Side-chain changes in a minibinder against anaerobic ribonucleoside-triphosphate reductase-activating protein

The starting design is a 66-residue minibinder whose three helices sit against a strand and neighbouring loops of the target, a bacterial anaerobic ribonucleoside-triphosphate reductase-activating protein. All structures and effects on binding described here come from computational prediction, not from experiment.

Starting design: MTREELFELFKAVFKEKQRQFSPKTIEDVIADHEDVLRNPEHYFNENLFMAEVIIEAGREVLAENQ

Target: MDTQIRIAGIIKESIVDGPGIRMVVFAQGCKHNCPGCHNPQTHSFEGGTLVPIDHILEIARKNPLLDGITLSGGEPFEQAEALAVLAREAKKLHLDVMTYTGYTYEYLVAKASDHKGWKDLLDESDILVDGRFELDKRNLLLKFRGSENQRIIDLKKTRESGKVVEVSWK

Predicted starting complex, target first:
């Protein structure tokens, strides 16, 4: 398949970007401009490298250590159409999908009809970490999120119940 | 997480999944991470400490299976 995404890079294994062992894909391009952002190098839409989704899938397929893939970086929803394809194919490899976003879940749902791929990326993601990083709410004790306003949403249970269901870690 | 805790984590992962891949697969994972250490500039923000621990854990599991 010829679908491409602009990425800042890929990390082979992370234990801090979601449950278990994750390959992390850092999407390039972000408009949020959060003070204290952890990935300021990913903000430019002209930075990074265009790569085929098949290349990313092959890296993941070759690594038997992985439990899942985490979509992070700048703002994944700026490239939602391509990342939805990546997420769908990763799930065929038995990798779950966790997606970080500076938007809120409610905003993404409300605006999904206006943005190609937003509904698809939400549908193919298993876990969503939503909300802007807010420096004044920073808490280093939080698992998989940087500030207290952010939520870790179980998207399967949320779709089933019709209301936001947050993930509880032990 | 301490180095020892990380080492035991990856040892456990290799042991849990070793029936799903051959000794060659473990060797391939080791070789891939050796390349990270040898050519870190070819990779995006790879954790060299993690790569070292993965290599050591993989080697330990291969040795225990002999």
């Amino acid at each position: 398949m010829d679908t491409q995404i602009r990425i800042a890079g890929i990390i082979k294994e992370s234990i801090v970007d979601g449950p278990g062992i994750r390959m992390v894909v850092f999407a390039q391009g972000c408009k949020h401009n959060c003070p204290g952002c952890h990935n300021p190098q990913t903000h430019s839409f002209e930075g990074g490298t265009l790569v085929p989704i098949d290349h990313i899938l092959e890296i993941a397929r070759k690594n038997p250590l992985l439990d899942g893939i985490t979509l992070s970086g700048g703002e994944p929803f700026e490239q939602a159409e391509a990342l939805a394809v990546l997420a769908r194919e990763a799930k065929k490899l038995h990798l779950d999908v966790m997606t970080y976003t500076g938007y809120t879940y409610e905003y993404l749902v409300a605006k999904a009809s206006d943005h190609k791929g937003w509904k698809d990326l939400l549908d193919e993601s298993d876990i969503l970490v939503d909300g802007r990083f807010e420096l004044d709410k920073r808490n280093l004790l939080l698992k998989f999120r940087g500030s207290e306003n952010q939520r870790i949403i179980d998207l399967k249970k949320t779709r089933e119940s019709g209301k936001v269901v947050e993930v509880s870690w032990k | 997480m301490t180095r020892e805790e990380l080492f035991e984590l990856f040892k456990a992962v290799f042991k849990e999944k070793q029936r799903q891949f051959s000794p060659k697969t473990i060797e391939d994972v080791i070789a891939d991470h050796e390349d990270v250490l040898r050519n870190p500039e070819h990779y995006f923000n790879e954790n060299l400490f993690m790569a070292e621990v993965i290599i050591e854990a993989g080697r330990e599991v291969l040795a225990e299976n002999q």

In the binder's first helix, Phe10, Val13 and Phe14 cover a hydrophobic patch formed by target Ile21 and Leu65, while Lys17 makes a salt bridge with target Asp67. Binder Phe21 and the second helix lie against target Pro64, and binder His33 hydrogen-bonds to target Glu13. In the following loop, binder Phe44 rests on the strand at target Ala8 and Gly9, and the third helix runs past target Ile11, Lys12 and Glu13. Each round changes the binder, starting from the running best and being compared with it.

Round 1 introduces p.Phe14Lys/p.Tyr43Trp/p.Ile54His, and predicted affinity falls sharply. The original residues touch target Leu65, Lys12 and Glu13, respectively, whereas the variant has no reliable placement. Putting polar groups at two hydrophobic positions may be responsible, although the larger ring at position 43 could contribute.

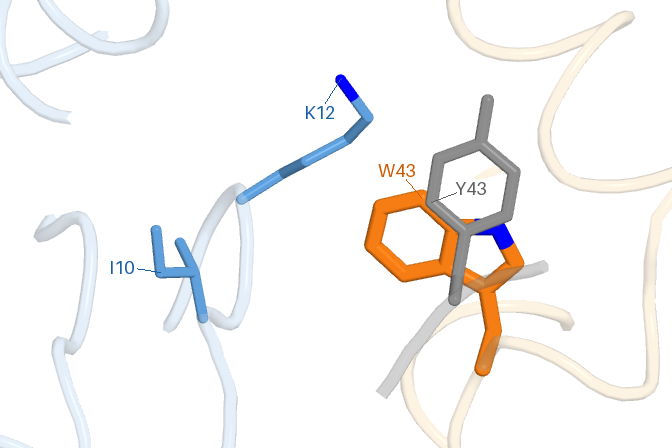
The change p.Tyr43Trp laid onto the earlier pose, with the old side chain gray, the new one orange, and target Ile10 and Lys12 blue. Here and below, any dashes link polar atoms that lie close in one sampled model; the text counts only contacts that most of the models share.

Round 2, p.Asn45Asp/p.Gly58Ala, is expected to enhance affinity greatly and becomes the running best. Asn45 only grazes target Ile11 and Gln41, and neither new residue holds a lasting contact, so the benefit is probably indirect. Alanine favors a helix more than glycine does, and aspartate can stabilize a helix's beginning, so either might steady the third helix. Elsewhere, binder Asp32 gains a salt bridge to target Lys12, binder His33 settles against that lysine, and binder Phe21 reaches target Leu65, while some other contacts lapse.

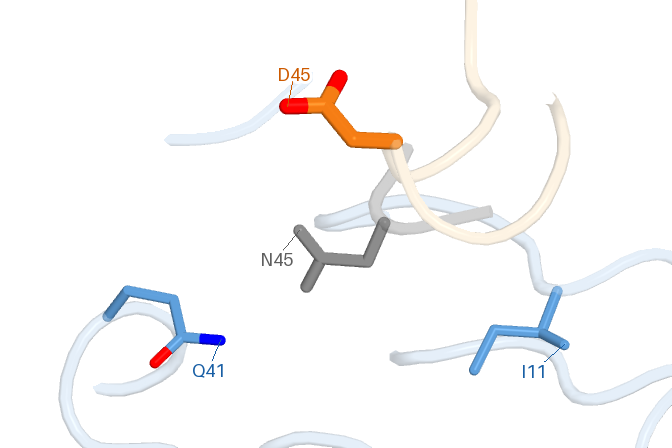
The change p.Asn45Asp beside target Ile11 and Gln41.

With p.Arg19Asn/p.Ile54Val in round 3, predicted binding is much weaker. In the running best, Arg19 pairs with target Asp67 and hydrogen-bonds to the backbone of target Pro64 and Leu65, while Ile54 lies against target Glu13 and Leu65. The variant cannot be placed with confidence, perhaps because both replacements are shorter and asparagine lacks the charge.

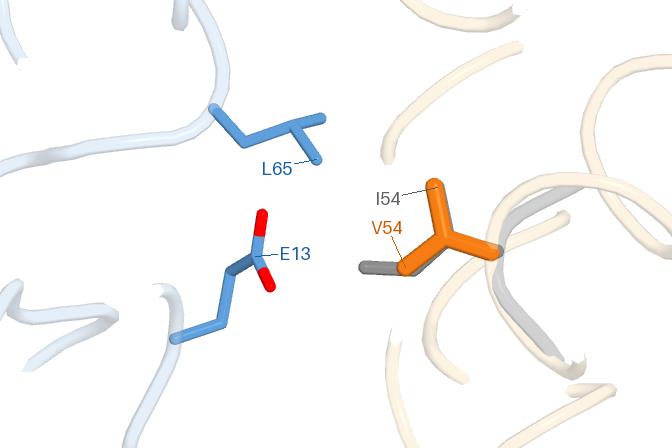
The change p.Ile54Val overlaid on the earlier pose, with target Glu13 and Leu65.

Round 4 tries p.Phe14Tyr/p.Asn47Leu, which is predicted to diminish binding severely. Phe14 contacts target Leu65, and Asn47 hydrogen-bonds to the backbone of target Ile10 and Lys12. A leucine side chain cannot make such bonds, and tyrosine brings a hydroxyl to a nonpolar patch. Either could explain why no dependable complex emerges.

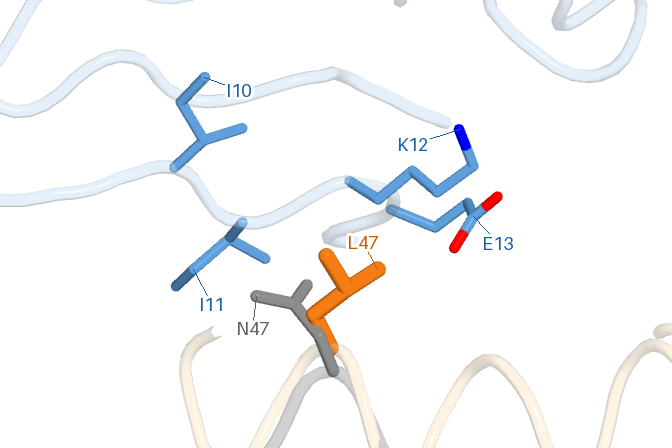
The change p.Asn47Leu on the earlier pose, alongside target Ile10 through Glu13.

In round 5, p.Leu6Lys/p.His42Tyr/p.Asn47Asp, predicted affinity decreases markedly. Lys6 leans on target Ile15, and Asp47 keeps the bond to the backbone of target Lys12, though not that to Ile10. Tyr42 loses the histidine's main-chain hydrogen bond with target Ile10 and its contact with target His55. Binder Tyr43 and Phe44 also lose contacts, suggesting that this loop loosens from the strand.

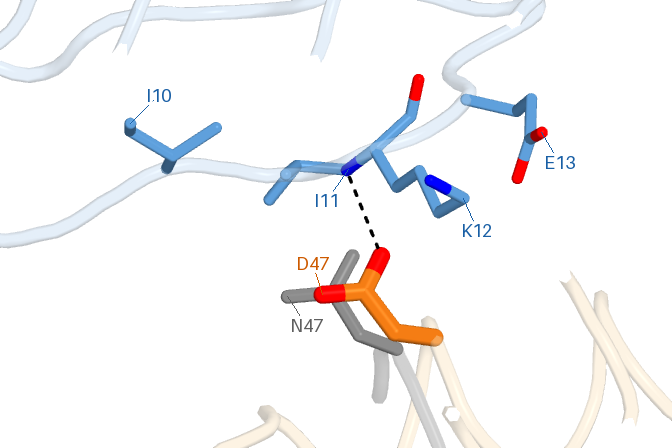
The change p.Asn47Asp with target Ile10, Ile11, Lys12 and Glu13.

Round 6 makes p.Phe10Ile/p.Tyr43Asp/p.Phe44Glu, and predicted binding is far weaker. Phe10 covers target Ile21 and Leu65, but isoleucine only brushes the former. Glu44 gives up nearly all of phenylalanine's broad contact with the target strand. Asp43 forms a salt bridge with target Lys12 as binder Asp32 loses its own, so the design appears to shed hydrophobic contact while merely relocating a charge pair.

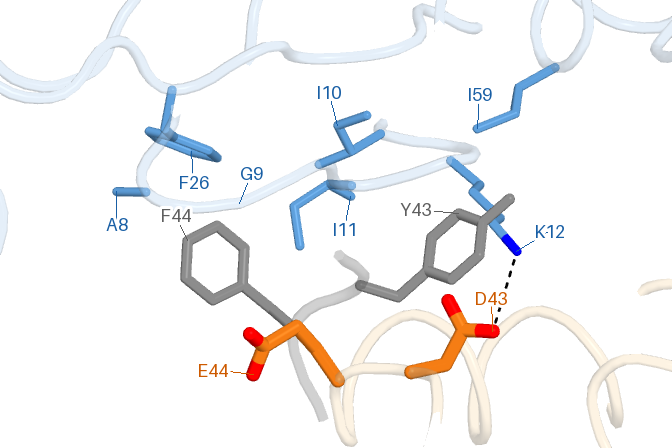
The changes p.Tyr43Asp/p.Phe44Glu with target Ala8 through Lys12, Phe26 and Ile59.

Round 7, p.Phe21Met/p.Ile54Val, is expected to reduce affinity. Met21 retains target Pro64 but loses target Leu65, and Val54 retains that leucine but loses target Glu13. The loop at binder His42 and Tyr43 also lets go of target Ile10. The slimmer side chains probably fill the interface less well.

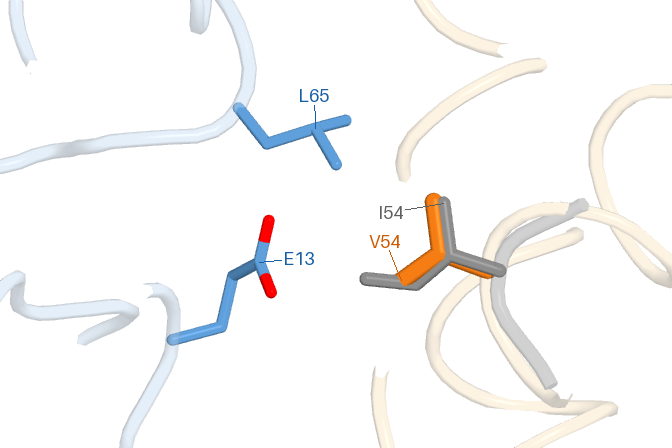
The change p.Ile54Val near target Glu13 and Leu65.

After p.Asp32Glu/p.Phe44Trp/p.Asn47Met in round 8, predicted affinity falls steeply. The original residues supply the salt bridge to target Lys12, a cover for the target strand and hydrogen bonds to its backbone. The variant's position is uncertain, but every replacement is larger, so crowding is plausible, as is the loss of asparagine's polar amide.

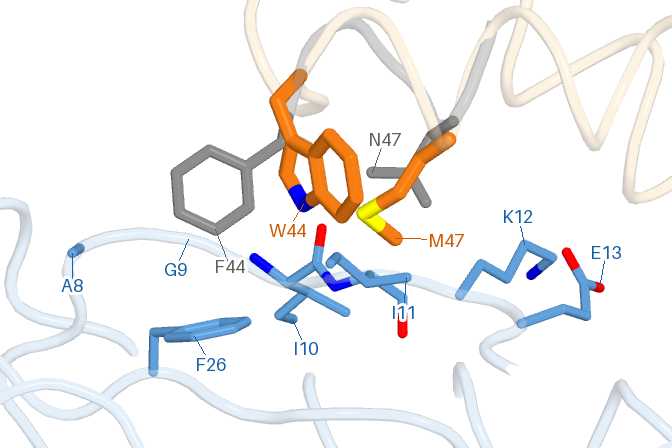
The changes p.Phe44Trp/p.Asn47Met on the earlier pose, with target Ala8 through Glu13 and Phe26.

Round 9 brings p.Phe44Leu/p.Ile54Lys, and predicted affinity decreases greatly. No trustworthy arrangement is found. Leucine removes the aromatic ring from the target strand, and lysine puts a charge where isoleucine meets target Leu65. Any attraction to nearby target Glu13 seems insufficient to compensate.

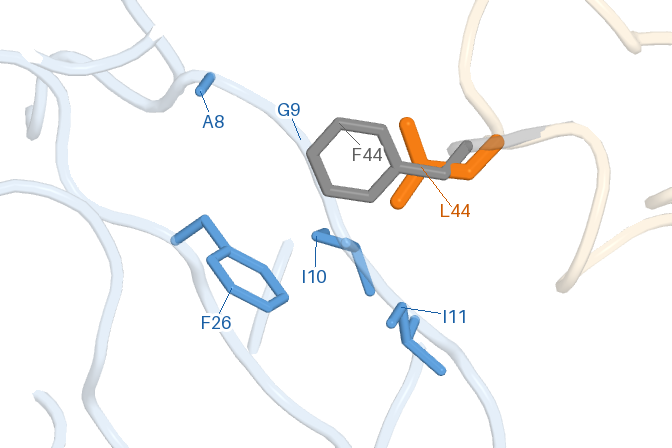
The change p.Phe44Leu overlaid on the earlier pose, with target Ala8 through Ile11 and Phe26.

The round 10 combination, p.Val29Met/p.Asn47Glu/p.Met50Tyr, is predicted to diminish binding substantially. Beforehand, Val29 touches target Pro64, Asn47 bonds to the target backbone, and Met50 skims target Glu13. Afterwards, the binding mode is unresolved. Glutamate may be too long for the site that asparagine occupies, although the added bulk elsewhere could matter too.

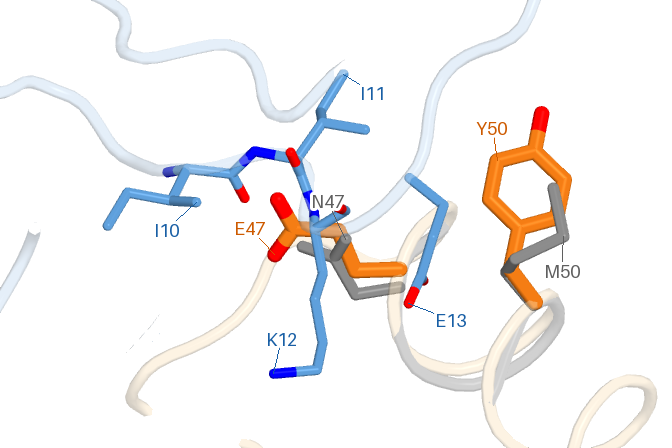
The changes p.Asn47Glu/p.Met50Tyr on the earlier pose, beside target Ile10 through Glu13.

For p.Phe10Asp/p.Phe44Ile in round 11, predicted binding is much weaker. One ring is removed from target Ile21 and Leu65 and another from the target strand, leaving no reliable model of the complex. Burying aspartate against nonpolar side chains is generally costly, which makes position 10 a reasonable suspect.

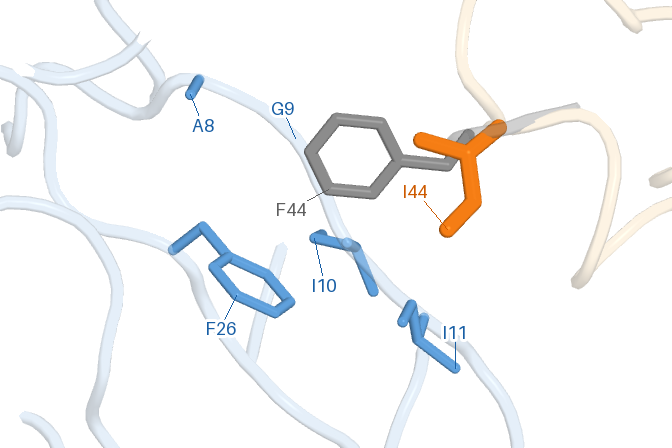
The change p.Phe44Ile laid onto the earlier pose, with target Ala8 through Ile11 and Phe26.

Round 12 tests p.Phe10Gln/p.Thr25Ser, and predicted affinity falls a long way. The variant cannot be positioned with any certainty. Because Thr25 has only marginal contact with target Pro64, the likelier cause is the exchange of Phe10 for a polar residue beside target Ile21 and Leu65.

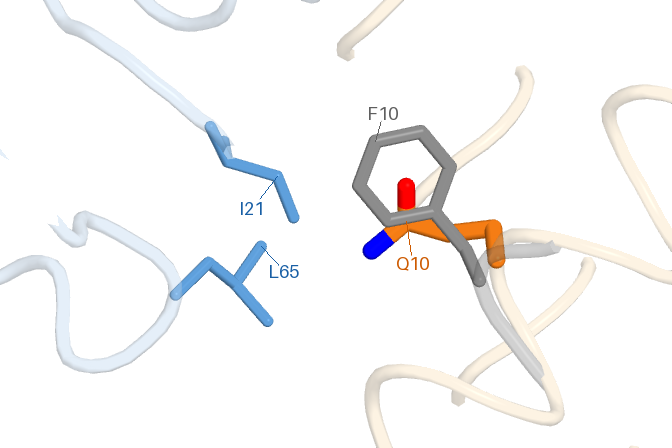
The change p.Phe10Gln on the earlier pose, facing target Ile21 and Leu65.

With p.Leu6Lys/p.Asn47Asp/p.Asn65Arg in round 13, predicted affinity rises, and this variant becomes the running best. Neither Lys6 nor Arg65 holds a steady target contact. Asp47 lies against target Ile11 and Lys12, keeping the backbone bond to the latter but not that to target Ile10. The binder shifts: its Phe10 leaves target Ile21 and, with binder Val13, takes over target Ile15 from binder Met1 and Leu9, while binder Phe14 gains target Glu13. Round 5 shares two of these changes, which suggests that p.His42Tyr is harmful there, that p.Asn65Arg helps here, or both.

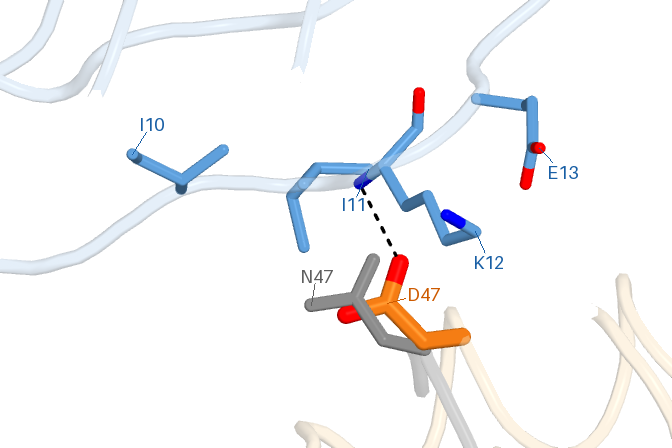
The change p.Asn47Asp alongside target Ile10 through Glu13.

Round 14, p.Asp32Tyr/p.Ile54Val, is expected to reduce affinity greatly. Tyr32 cannot keep the salt bridge to target Lys12, and binder His33 and Val36 lose that lysine as well, although binder Tyr43 picks it up. Val54 again loses target Glu13. A poorer fit around these adjacent charged residues is a likely explanation.

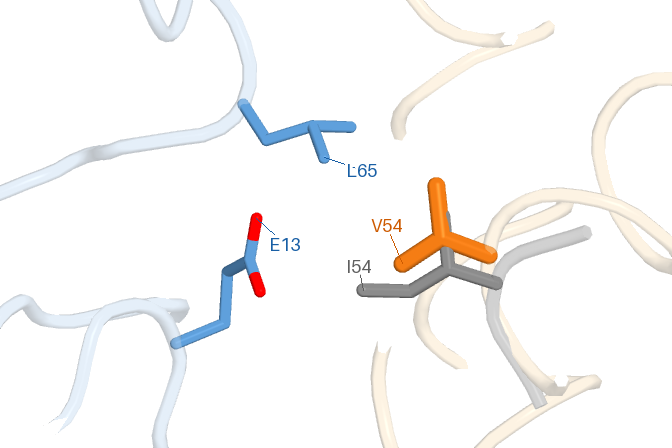
The change p.Ile54Val with target Glu13 and Leu65.

In round 15, p.Lys6Glu/p.Phe10Tyr/p.Asp47Asn, predicted affinity decreases. Position 6 stays out of contact, and Tyr10 still meets target Ile15. Asn47 preserves the backbone bond to target Lys12, but neither it nor binder His33 now nestles against that residue. Since other contacts are gained, these small differences do not clearly explain the result.

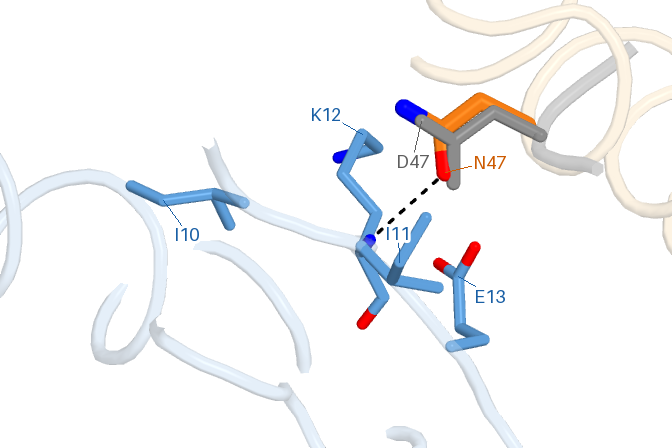
The change p.Asp47Asn next to target Ile10 through Glu13.

Round 16 applies p.Phe21Asp/p.Asp47Ser/p.Ile54Met, and predicted binding is far weaker. No convincing complex is modelled. A carboxylate seems a poor substitute for the ring covering target Pro64 and Leu65, while serine and methionine may disturb the fit along target Ile11, Lys12 and Glu13.

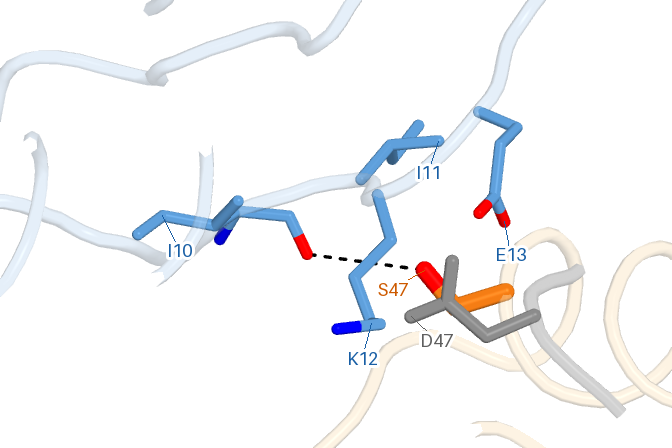
The change p.Asp47Ser overlaid on the earlier pose, with target Ile10 through Glu13.

The changes of round 17, p.Lys17Arg/p.Glu46Asp/p.Asp47Ala, are predicted to diminish binding sharply. Arg17 preserves lysine's contacts, including the salt bridge to target Asp67, and adds a hydrogen bond to the backbone of target Leu65. Asp46 loses only a faint contact with target Ile11. Ala47, however, disengages from target Ile11 and Lys12, backbone bond included, making it the most plausible source of the loss.

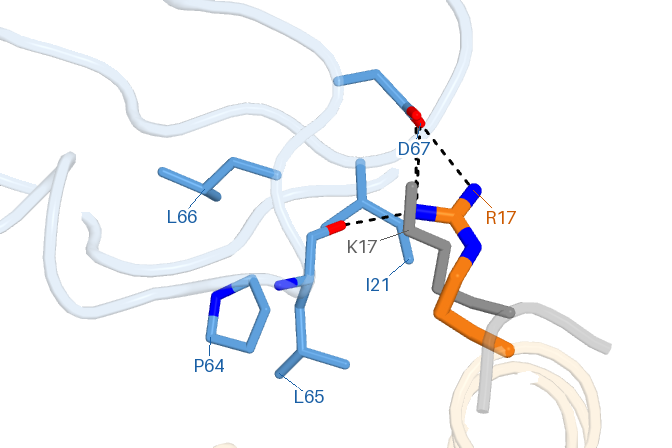
The change p.Lys17Arg with target Ile21 and Pro64 through Asp67.

Round 18 introduces p.Phe44Ile/p.Met50Ser, and predicted affinity is essentially unchanged, so the running best is retained. Ile44 only grazes the target strand that phenylalanine covers, and position 50 remains at the fringe of target Glu13. The thinner contacts do not account for this tolerance. The ring at position 44 may matter less in the shifted pose, or the loss in round 11 may owe more to p.Phe10Asp.

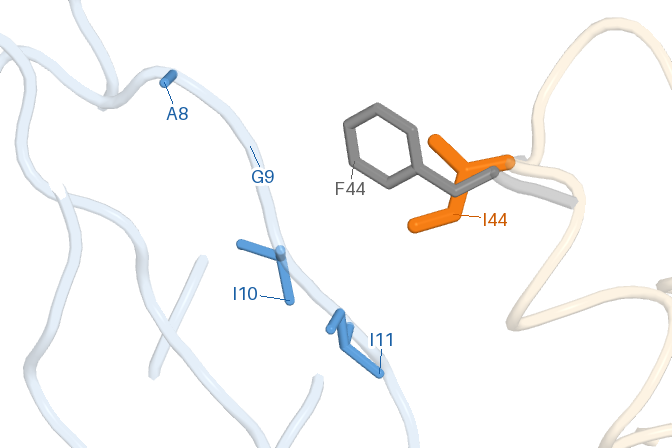
The change p.Phe44Ile beside target Ala8 through Ile11.

With p.Phe10Leu/p.Phe21His/p.Asp47Trp in round 19, predicted affinity falls steeply. Leu10 keeps target Ile15, but His21 loses target Leu65. Trp47 moves the backbone bond from target Lys12 to target Ile10 and reaches target Ile59. Its bulk may displace the second helix, since binder His33 and Val36 no longer rest against target Glu13 and Lys12, respectively.

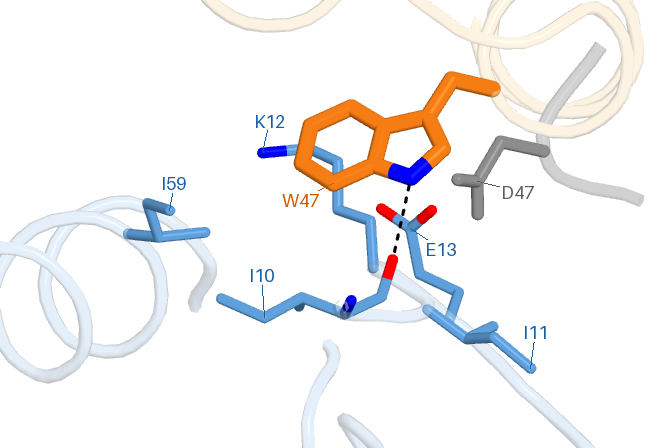
The change p.Asp47Trp with target Ile10 through Glu13 and Ile59.

The best design overall is that of round 13, carrying p.Leu6Lys/p.Asn45Asp/p.Asn47Asp/p.Gly58Ala/p.Asn65Arg. Its predicted binding is much stronger than that of the starting design, and its interface is modelled with confidence.

Final design: MTREEKFELFKAVFKEKQRQFSPKTIEDVIADHEDVLRNPEHYFDEDLFMAEVIIEAAREVLAERQ

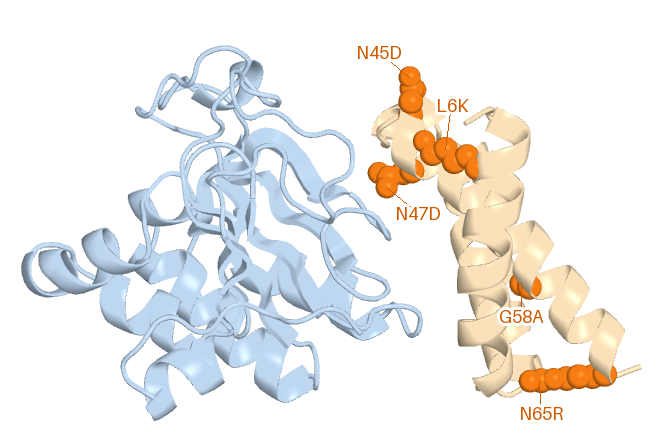
The whole final complex, with the target pale blue, the binder pale orange, and side chains that differ from the start as orange spheres.

The predictions favor a binder that covers target Ile15, Ile21, Pro64 and Leu65 with hydrophobic side chains, here Phe10, Val13, Phe14, Phe21 and Ile54. Complementary polar groups flank this surface: binder Lys17 pairs with target Asp67, binder Asp32 pairs with target Lys12, and binder His33 hydrogen-bonds to target Glu13. Binder position 47 is best served by a short residue able to bond to the target backbone, either asparagine or, as in the best design, aspartate. Binder position 44 suits a hydrophobic residue against the strand, though it need not be aromatic in the final design. Helix-supporting residues without steady target contacts, such as binder Asp45 and Ala58, also appear worth keeping.

Because changes always come in groups, preferences at single positions remain inferences. Within that limit, the predictions argue against replacing the binder's phenylalanines at 10, 14 and 21, particularly with polar residues, against altering its Ile54 even to valine, and against disturbing its Asp32 or His42. They also disfavor a charge at position 44 and side chains at position 47 that are very small, long, bulky or nonpolar.